How can a binder grip a surface made of short strands and loops, where exposed backbone and acidic side chains lie beside small hydrophobic patches? Polar groups need partners when they leave water, and nonpolar groups need a close fit. Here the target is a glyoxylase-like metal-dependent hydrolase of the beta-lactamase superfamily II, and the binder is a nanobody. All structures and outcomes below are computed predictions, plausible but untested.

Target: MLFRQYLLTNPIAASYLLGCGSLSQGVVVDPLEDEVDIYIEEAKKLGMNIVYVIDTHLHADHVSGAKKLVEKTGAQYILHQSADTSYDFTPVQDGDELMAGNTKLTFLHTPGHTPEHISVVVTDTTRGDQPWFVLTGHTLMVGDAGRTELASSIEEGAKDLFESLKKLTSLEDHIEVYPGAFSGSVCGRKLSGKPSSTIGFEKRFNHALQIGNKEEFIDYMTKDVPPRPDNFKEIRKKNQGKL

Starting nanobody: QVQLQESGGGLVQAGGSLRLSCAASGNISRRNLYGWYRQAPGKERELVASILFPRFTYYADSVKGRFTISRDNAKNTVYLQMNSLKPEDTAVYYCAAAIIERLTPDVLPNAEYDYWGQGTQVTVSS

A model of the two together, with the target as the first chain:
């Protein structure tokens, strides 16, 4: 399996290029608009055709690179079937599986940050039939969980997030966690500067995962909320194709 | 409860082209799997091509490179473009549909279809 993590600091975001070199099929997850040529150039160097572009959710903190990538590559654009957009996309739902060569993608519906949020479980079928890592977007992040007030009501988002985190922590402990954001005085209270973890480590040391009572979790997520980005509604509308 | 209506069948000379259409109505979903089957006299019905999403397709080996399946979600219509036709392509062609509850890697070649059209005759003369 080929895997690249791209870390941007303005805005703070993580994007991913991964796939199967032997069958020349690549996937880009959470692309940024200004980084599109980087994904295309690296995929070319690695001998991959980009066949899937996935957004874990309709972002409010940056303009997605998905439109430009699809136009340049002809890849299928993947969103959760509930995504509210003006354009066509490949709709997935909880438990769906797709292949990029020998790379298996399993989609989990993990709402909370947004109602259409998905996490992507990745299995390298050349190594085994067990999941290796999960791209968690803004649901489970290293050291904390995603904020819930940007695209949902803050309380309803927190209810959904509680259940979504239970779904993610039911994955085996060895499974690596790759988030959509990292190190952020603006994104959470305890987000780590290390841009990856494991399910097992987060279960032990991520405070958001240690709150077993749903009402206590909702209280935790709805207090001390960071300031909203100034243009988050406009960015989300642009990513929906409604501007 | 999907209803399927095929059209576009007929008589064509070997080497010619034909385009089949399948109009779908009723309980339509972007997650409907569509397939084209064919049955020649005295033969078992065989899957020719299937499509779930615009670029998520399967083709039988006997038609790869000659046939193209496509769908227009706005018109709820599935097409089979048949090029370089041979006399052995002579058959009744059926449109079929299934509603996919969960997508798996093997769904395209292995799905069971619940809804069937009436069929359209394709005859390829030598």
């Amino acid at each position: 399996m080929l895997f690249r993590q791209y870390l941007l600091t303005n805005p703070i975001a993580a994007s991913y290029l991964l796939g199967c070199g032997s069958l020349s099929q690549g996937v880009v997850v959470d692309p940024l608009e200004d980084e599109v040529d980087i994904y295309i150039e690296e995929a070319k160097k690695l001998g991959m055709n980009i066949v899937y572009v996935i957004d874990t959710h309709l972002h409010a903190d940056h303009v997605s690179g998905a439109k430009k990538l699809v136009e340049k590559t002809g890849a299928q654009y993947i969103l959760h079937q509930s995504a509210d957009t003006s354009y066509d996309f490949t709709p997935v739902q909880d438990g769906d599986e797709l292949m990029a060569g020998n790379t298996k993608l399993t989609f989990l519906h993990t709402p909370g940050h947004t109602p259409e949020h998905i996490s992507v479980v990745v299995t390298d079928t050349t190594r085994g039939d067990q999941p290796w890592f999960v791209l968690t977007g803004h649901t489970l992040m290293v050291g904390d969980a995603g904020r819930t007030e940007l695209a949902s009501s803050i309380e309803e988002g927190a209810k959904d997030l509680f259940e979504s985190l239970k779904k993610l922590t039911s994955l085996e402990d060895h499974i690596e966690v790759y988030p959509g954001a990292f190190s952020g005085s603006v994104c959470g209270r305890k987000l780590s500067g290390k841009p990856s973890s494991t399910i097992g480590f987060e279960k032990r040391f991520n405070h958001a995962l240690q709150i077993g009572n749903k009402e206590e979790f909702i209280d935790y997520m709805t207090k001390d909320v960071p300031p909203r980005p100034d243009n988050f509604k406009e960015i989300r509308k642009k990513n929906q194709g409604k501007l | 409860q999907v209803q399927l209506q095929e059209s576009g069948g007929g008589l064509v000379q070997a080497g010619g082209s034909l385009r089949l259409s399948c109009a779908a109505s009723g309980n339509i979903s972007r997650r409907n799997l569509y397939g084209w089957y064919r049955q020649a006299p005295g033969k078992e019905r065989e899957l020719v091509a299937s499509i779930l999403f615009p670029r998520f397709t399967y083709y039988a080996d006997s038609v790869k490179g000659r046939f193209t399946i496509s769908r227009d979600n706005a018109k709820n219509t599935v097409y089979l473009q048949m090029n370089s036709l041979k006399p052995e392509d002579t058959a009744v062609y059926y449109c079929a549909a299934a509603i996919i509850e969960r997508l798996t890697p093997d769904v395209l070649p292995n799905a069971e279809y619940d809804y069937w059209g009436q069929g359209t005759q394709v005859t390829v003369s030598s």

Numbering is sequential along each chain, not by an antibody scheme. Changes are always in the binder, and each mutant is built on and compared with the running best, initially the starting nanobody.

Problem. R55, in CDR2, lies against target G74 and Q76 and hydrogen-bonds to the G74 backbone. What does R55W do?

Solution. The mutant is predicted to bind worse, and its placement is uncertain. Losing the arginine's hydrogen bond may matter, but no contacts are available to test that idea.

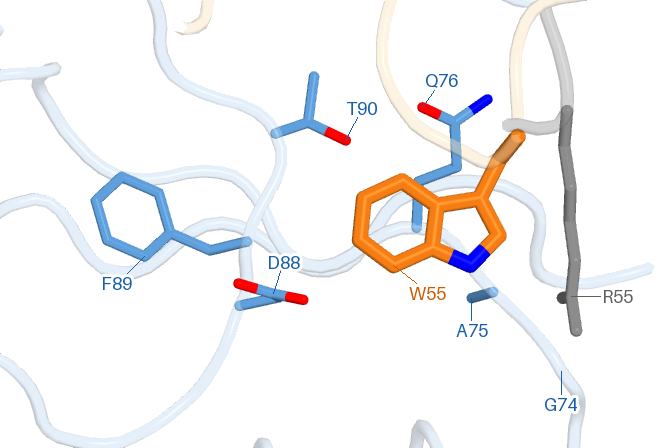
R55W near target G74 and Q76, with the old side chain gray, the new one orange and target residues blue. The close-ups each come from a single predicted structure, whose polar contacts are dashed; the text counts only contacts that most of the models share.

Problem. R31, in CDR1, hydrogen-bonds to the backbone of target P91, rests on Q93 and forms a salt bridge with D96. Can histidine substitute, in R31H?

Solution. Predicted affinity is far lower, with no dependable binding mode. Shorter and mostly uncharged, histidine probably cannot serve both the backbone and the acid.

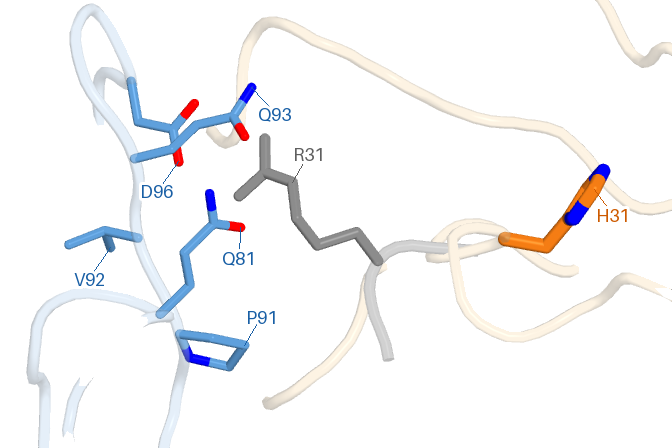
R31H beside target P91, Q93 and D96.

Problem. Neighbouring R30 touches only target P91. How does R30S fare?

Solution. It is expected to reduce affinity sharply, and the binder's position becomes unclear. Serine may be too short to cover the proline ring.

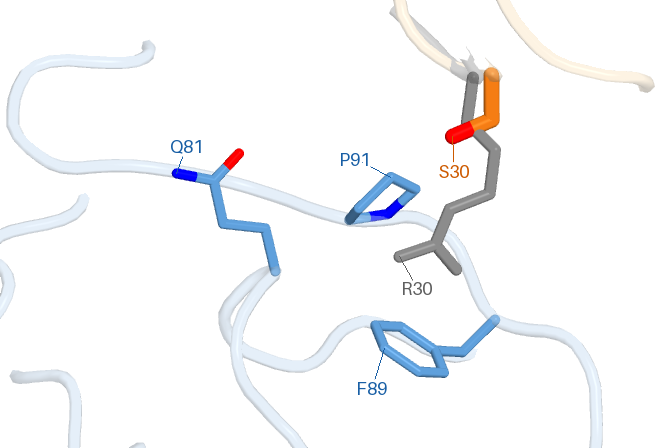
R30S with target Q81, F89 and P91.

Problem. R30G+D106E removes that side chain from target P91 and lengthens a CDR3 acid with no lasting target contact. What follows?

Solution. This mutant is far inferior by the score and has no reliable placement. The serine result makes the loss of R30 a likely cause, though D106E may contribute.

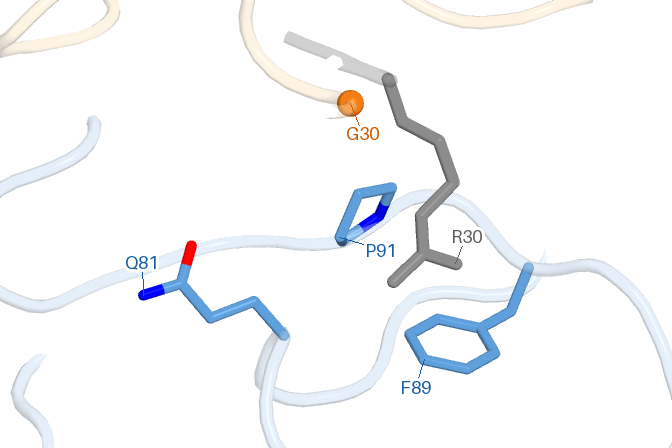
R30G with target Q81, F89 and P91.

Problem. L103, in CDR3, makes backbone hydrogen bonds with target D96 and E97 and sits against D96 and L98. What about its isomer, in L103I?

Solution. The mutant is predicted to bind better and becomes the running best. I103 keeps the hydrogen bonds and the D96 contact but leaves L98, while binder R55 stops packing against target G74. These contacts do not explain the gain. Isoleucine's branch near the backbone may favor a strand-like shape while retaining leucine's bulk.

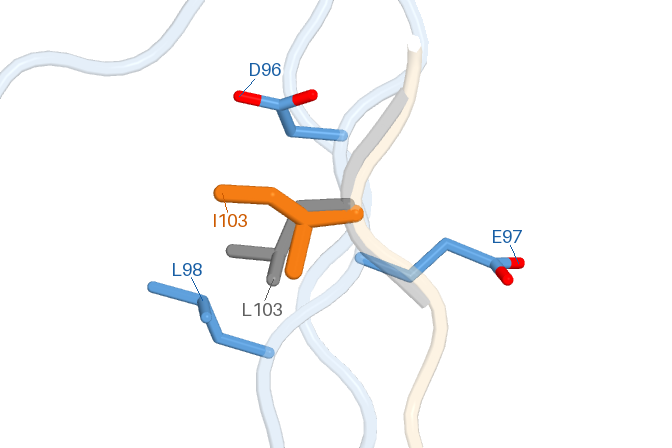
L103I against target D96, E97 and L98.

Problem. The backbone of E101 hydrogen-bonds to target Q93, and I103 pairs with target D96 and E97. What is the effect of E101L+I103Y?

Solution. Predicted affinity falls steeply, and no convincing complex emerges. A bulky ring could disturb the backbone pairing, but the two changes cannot be separated.

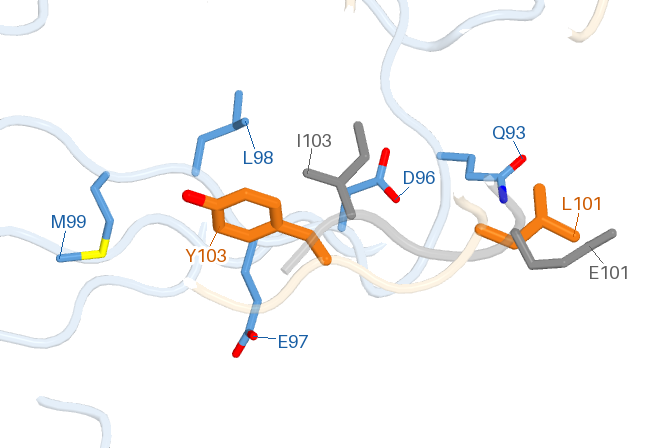
E101L+I103Y near target Q93, D96, E97 and L98.

Problem. F53, in CDR2, lies on target T90 and P91. What comes of adding a hydroxyl with F53Y?

Solution. The mutant is predicted to bind much worse, without a well-defined orientation. The hydroxyl may lack either room or a polar partner.

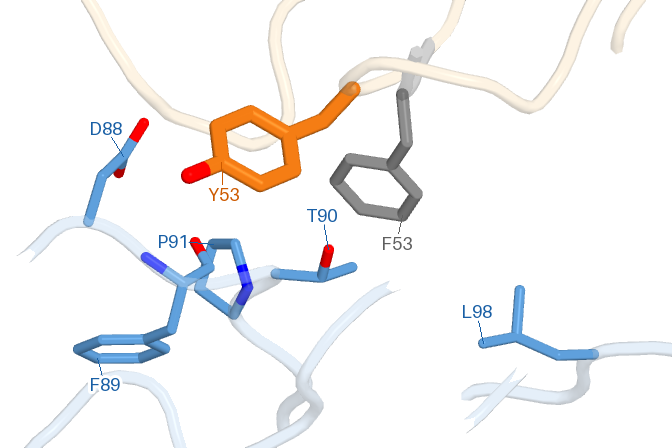
F53Y beside target T90 and P91.

Problem. R55 still hydrogen-bonds to the target G74 backbone and touches Q76. What happens when R55E reverses its charge?

Solution. Predicted affinity is about the same, so the running best stands. E55 makes no persistent contact, while binder R30 gains a hydrogen bond to the target F89 backbone. The contacts of R55 seem dispensable or compensated here, which weakens the lost hydrogen bond as an explanation for R55W.

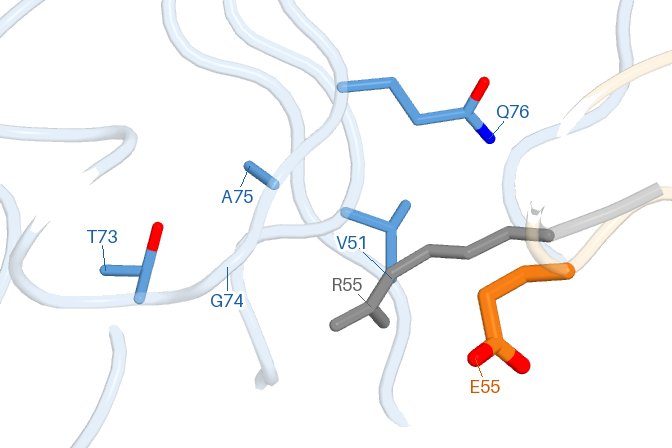
R55E near target G74 and Q76.

Problem. In the running best, R30 forms a salt bridge with target D88 and leans on F89 and P91, while T104 only grazes target E97. How does R30Q+T104H compare?

Solution. It is far inferior by the score, and its docking is uncertain. Glutamine cannot form the salt bridge and has less reach, although H104 may share the blame.

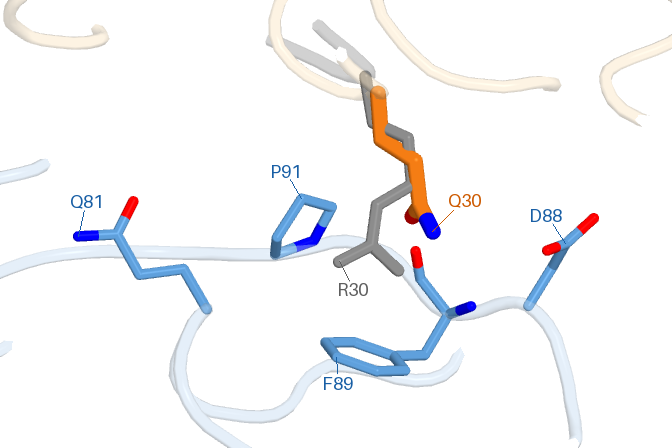
R30Q with target D88, F89 and P91.

Problem. P109, in CDR3, has no consistent contact with the target. Does P109V make a difference?

Solution. The change is expected to enhance affinity and joins the running best. V109 also stays clear of the target. Elsewhere, the binder's P54 backbone gains a hydrogen bond to target Q76 and R102 salt-bridges to target E97, while binder R30 and N73 lose their bonds to target D88. The effect looks indirect: removing proline's constraint may let the loop settle differently.

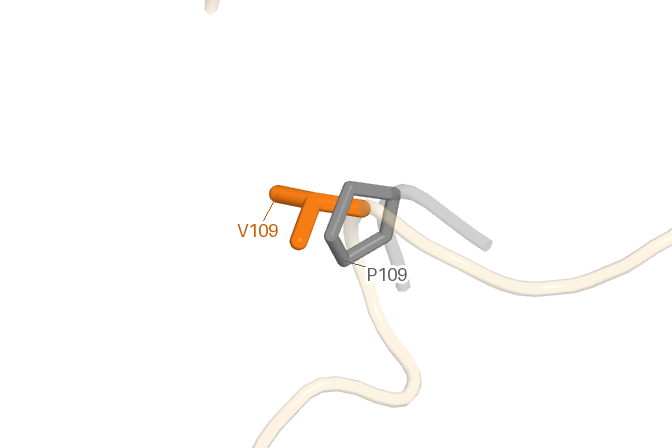
P109V, with no target residue near enough to be drawn.

Problem. I103 rests on target D96 and pairs its backbone with D96 and E97. What does trimming one carbon with I103V do?

Solution. Predicted affinity is much lower, and the binder finds no clear placement. Valine branches as isoleucine does, so branching alone is insufficient. The bulk shared by leucine and isoleucine probably matters.

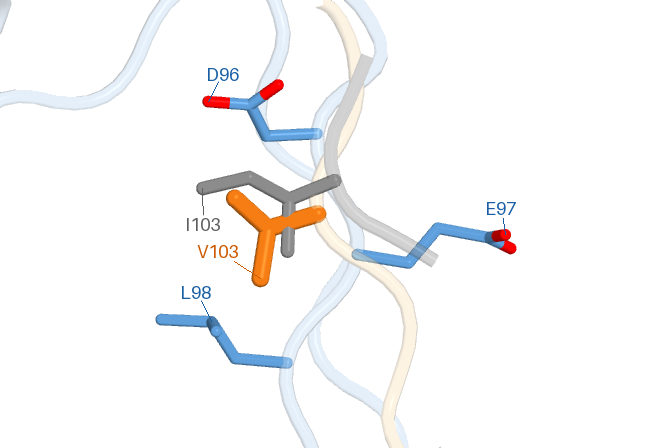
I103V against target D96, E97 and L98.

Problem. R30 now hydrogen-bonds to the target F89 backbone and touches F89 and P91, while F53 covers target T90 and P91. What is the result of R30Q+F53D?

Solution. The pair is expected to reduce affinity greatly, leaving the complex ill-defined. Both changes alter the packing around P91, and aspartate would bring charge to a largely nonpolar contact. Either could be responsible.

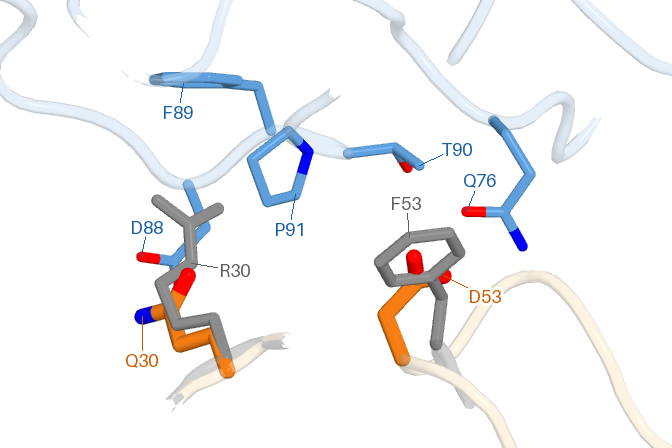
R30Q+F53D around target F89, T90 and P91.

Problem. F53 contacts target T90 and P91, and P105 contacts target E97 and M99. How do other hydrophobic residues do, in F53M+P105L?

Solution. The mutant is predicted to bind far worse and lacks a trustworthy pose. Methionine gives up a flat ring and leucine a backbone restraint, so shape may count beyond hydrophobicity, at one site or both.

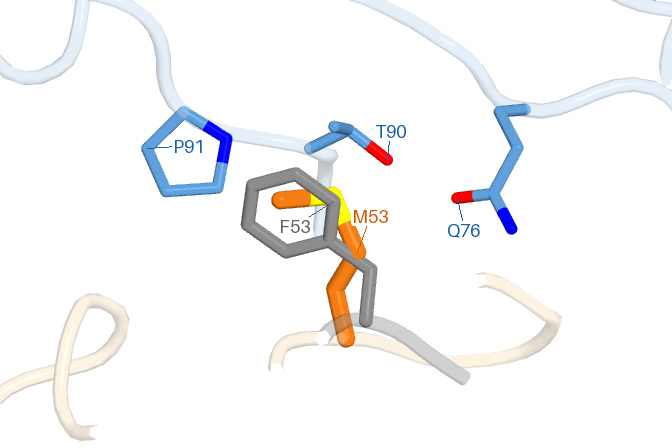
F53M near target Q76, T90 and P91.

Problem. R102 touches target G95, hydrogen-bonds to its backbone and salt-bridges to E97, while I103 pairs with target D96 and E97. What does R102K+I103K achieve beside these acids?

Solution. Predicted affinity drops a long way, with no settled binding mode. Added positive charge is apparently not enough. K102 may miss arginine's two-way bonding, or K103 may fit poorly in a hydrophobic residue's place.

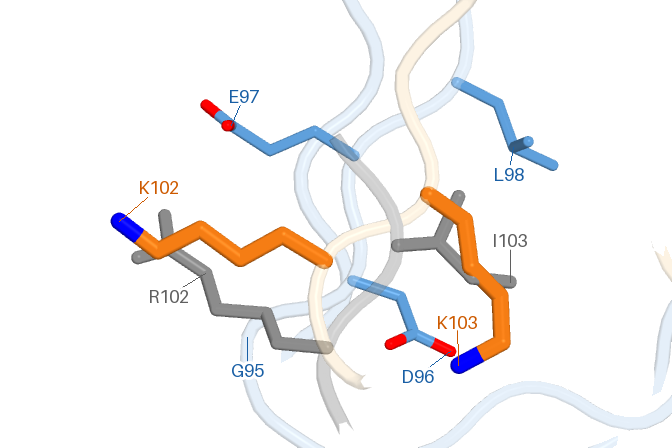
R102K+I103K alongside target G95, D96 and E97.

Problem. R55 now makes only its hydrogen bond to the target G74 backbone, and T57 makes no steady contact. What does R55W+T57I give?

Solution. This mutant is superior by the score and becomes the running best. W55 nestles against target Y52, Q76 and T90 and hydrogen-bonds to Q76 and T90, while I57 remains off the target. Binder R30 gains a hydrogen bond to the target Q81 backbone, and P54 loses its bond to Q76. Tryptophan's broad ring and polar NH plausibly suit this mixed patch. Yet R55W alone fared worse in the starting nanobody, so the gain may depend on T57I, the two inherited changes, or both.

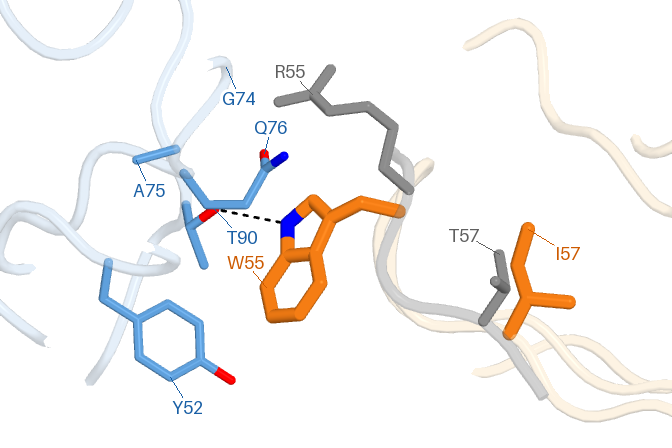
R55W+T57I near target Y52, Q76 and T90.

Problem. F53 still sits on target T90 and P91, and I103 still pairs with target D96 and E97. What about F53M+I103N?

Solution. The mutant is far inferior by the score, with no credible placement. The lost aromatic ring, the polar side chain at 103, or both could account for it.

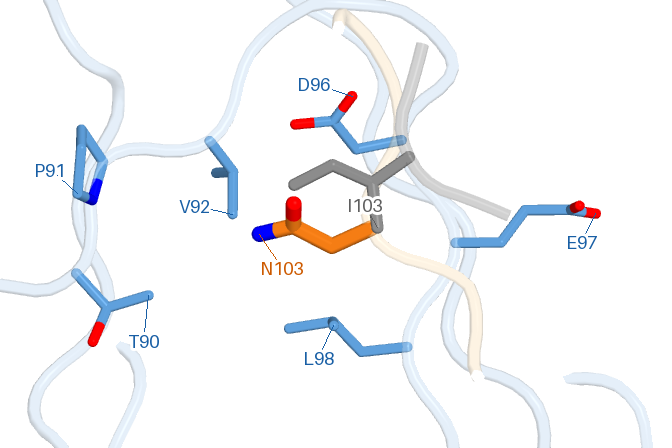
I103N near target D96, E97 and L98.

The best design overall carries R55W+T57I+L103I+P109V. It is predicted to bind far better than the starting nanobody, and its interface is modelled with confidence.

Final nanobody: QVQLQESGGGLVQAGGSLRLSCAASGNISRRNLYGWYRQAPGKERELVASILFPWFIYYADSVKGRFTISRDNAKNTVYLQMNSLKPEDTAVYYCAAAIIERITPDVLVNAEYDYWGQGTQVTVSS

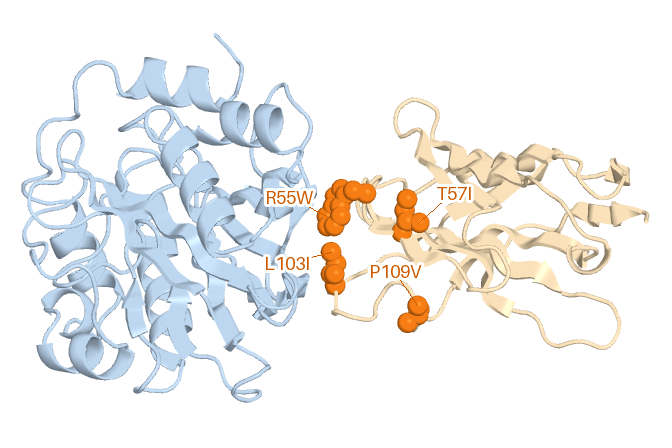
The final complex, with the target pale blue, the binder pale orange and side chains that differ from the start shown as orange spheres.

The predictions favor a binder that covers target P91 and pairs with the backbone around D96 and E97. On the binder, that means long, charged R30 and R31 beside P91, with R31 also reaching D96, and the unmodified ring of F53 over T90 and P91. In CDR3, isoleucine is preferred at 103. E101, R102 and P105 hold contacts along target Q93 to M99, though none is changed alone, and the untested F56 covers target L98. Tryptophan at 55 suits the Y52, Q76 and T90 patch in the company of I57, I103 and V109, and valine is favored over proline at 109 without touching the target. The predictions argue against shortening R30 or R31, adding a hydroxyl to F53, or shrinking I103. Less certainly, since the evidence comes from paired changes, they also discourage nonaromatic residues at 53 and polar or aromatic ones at 103.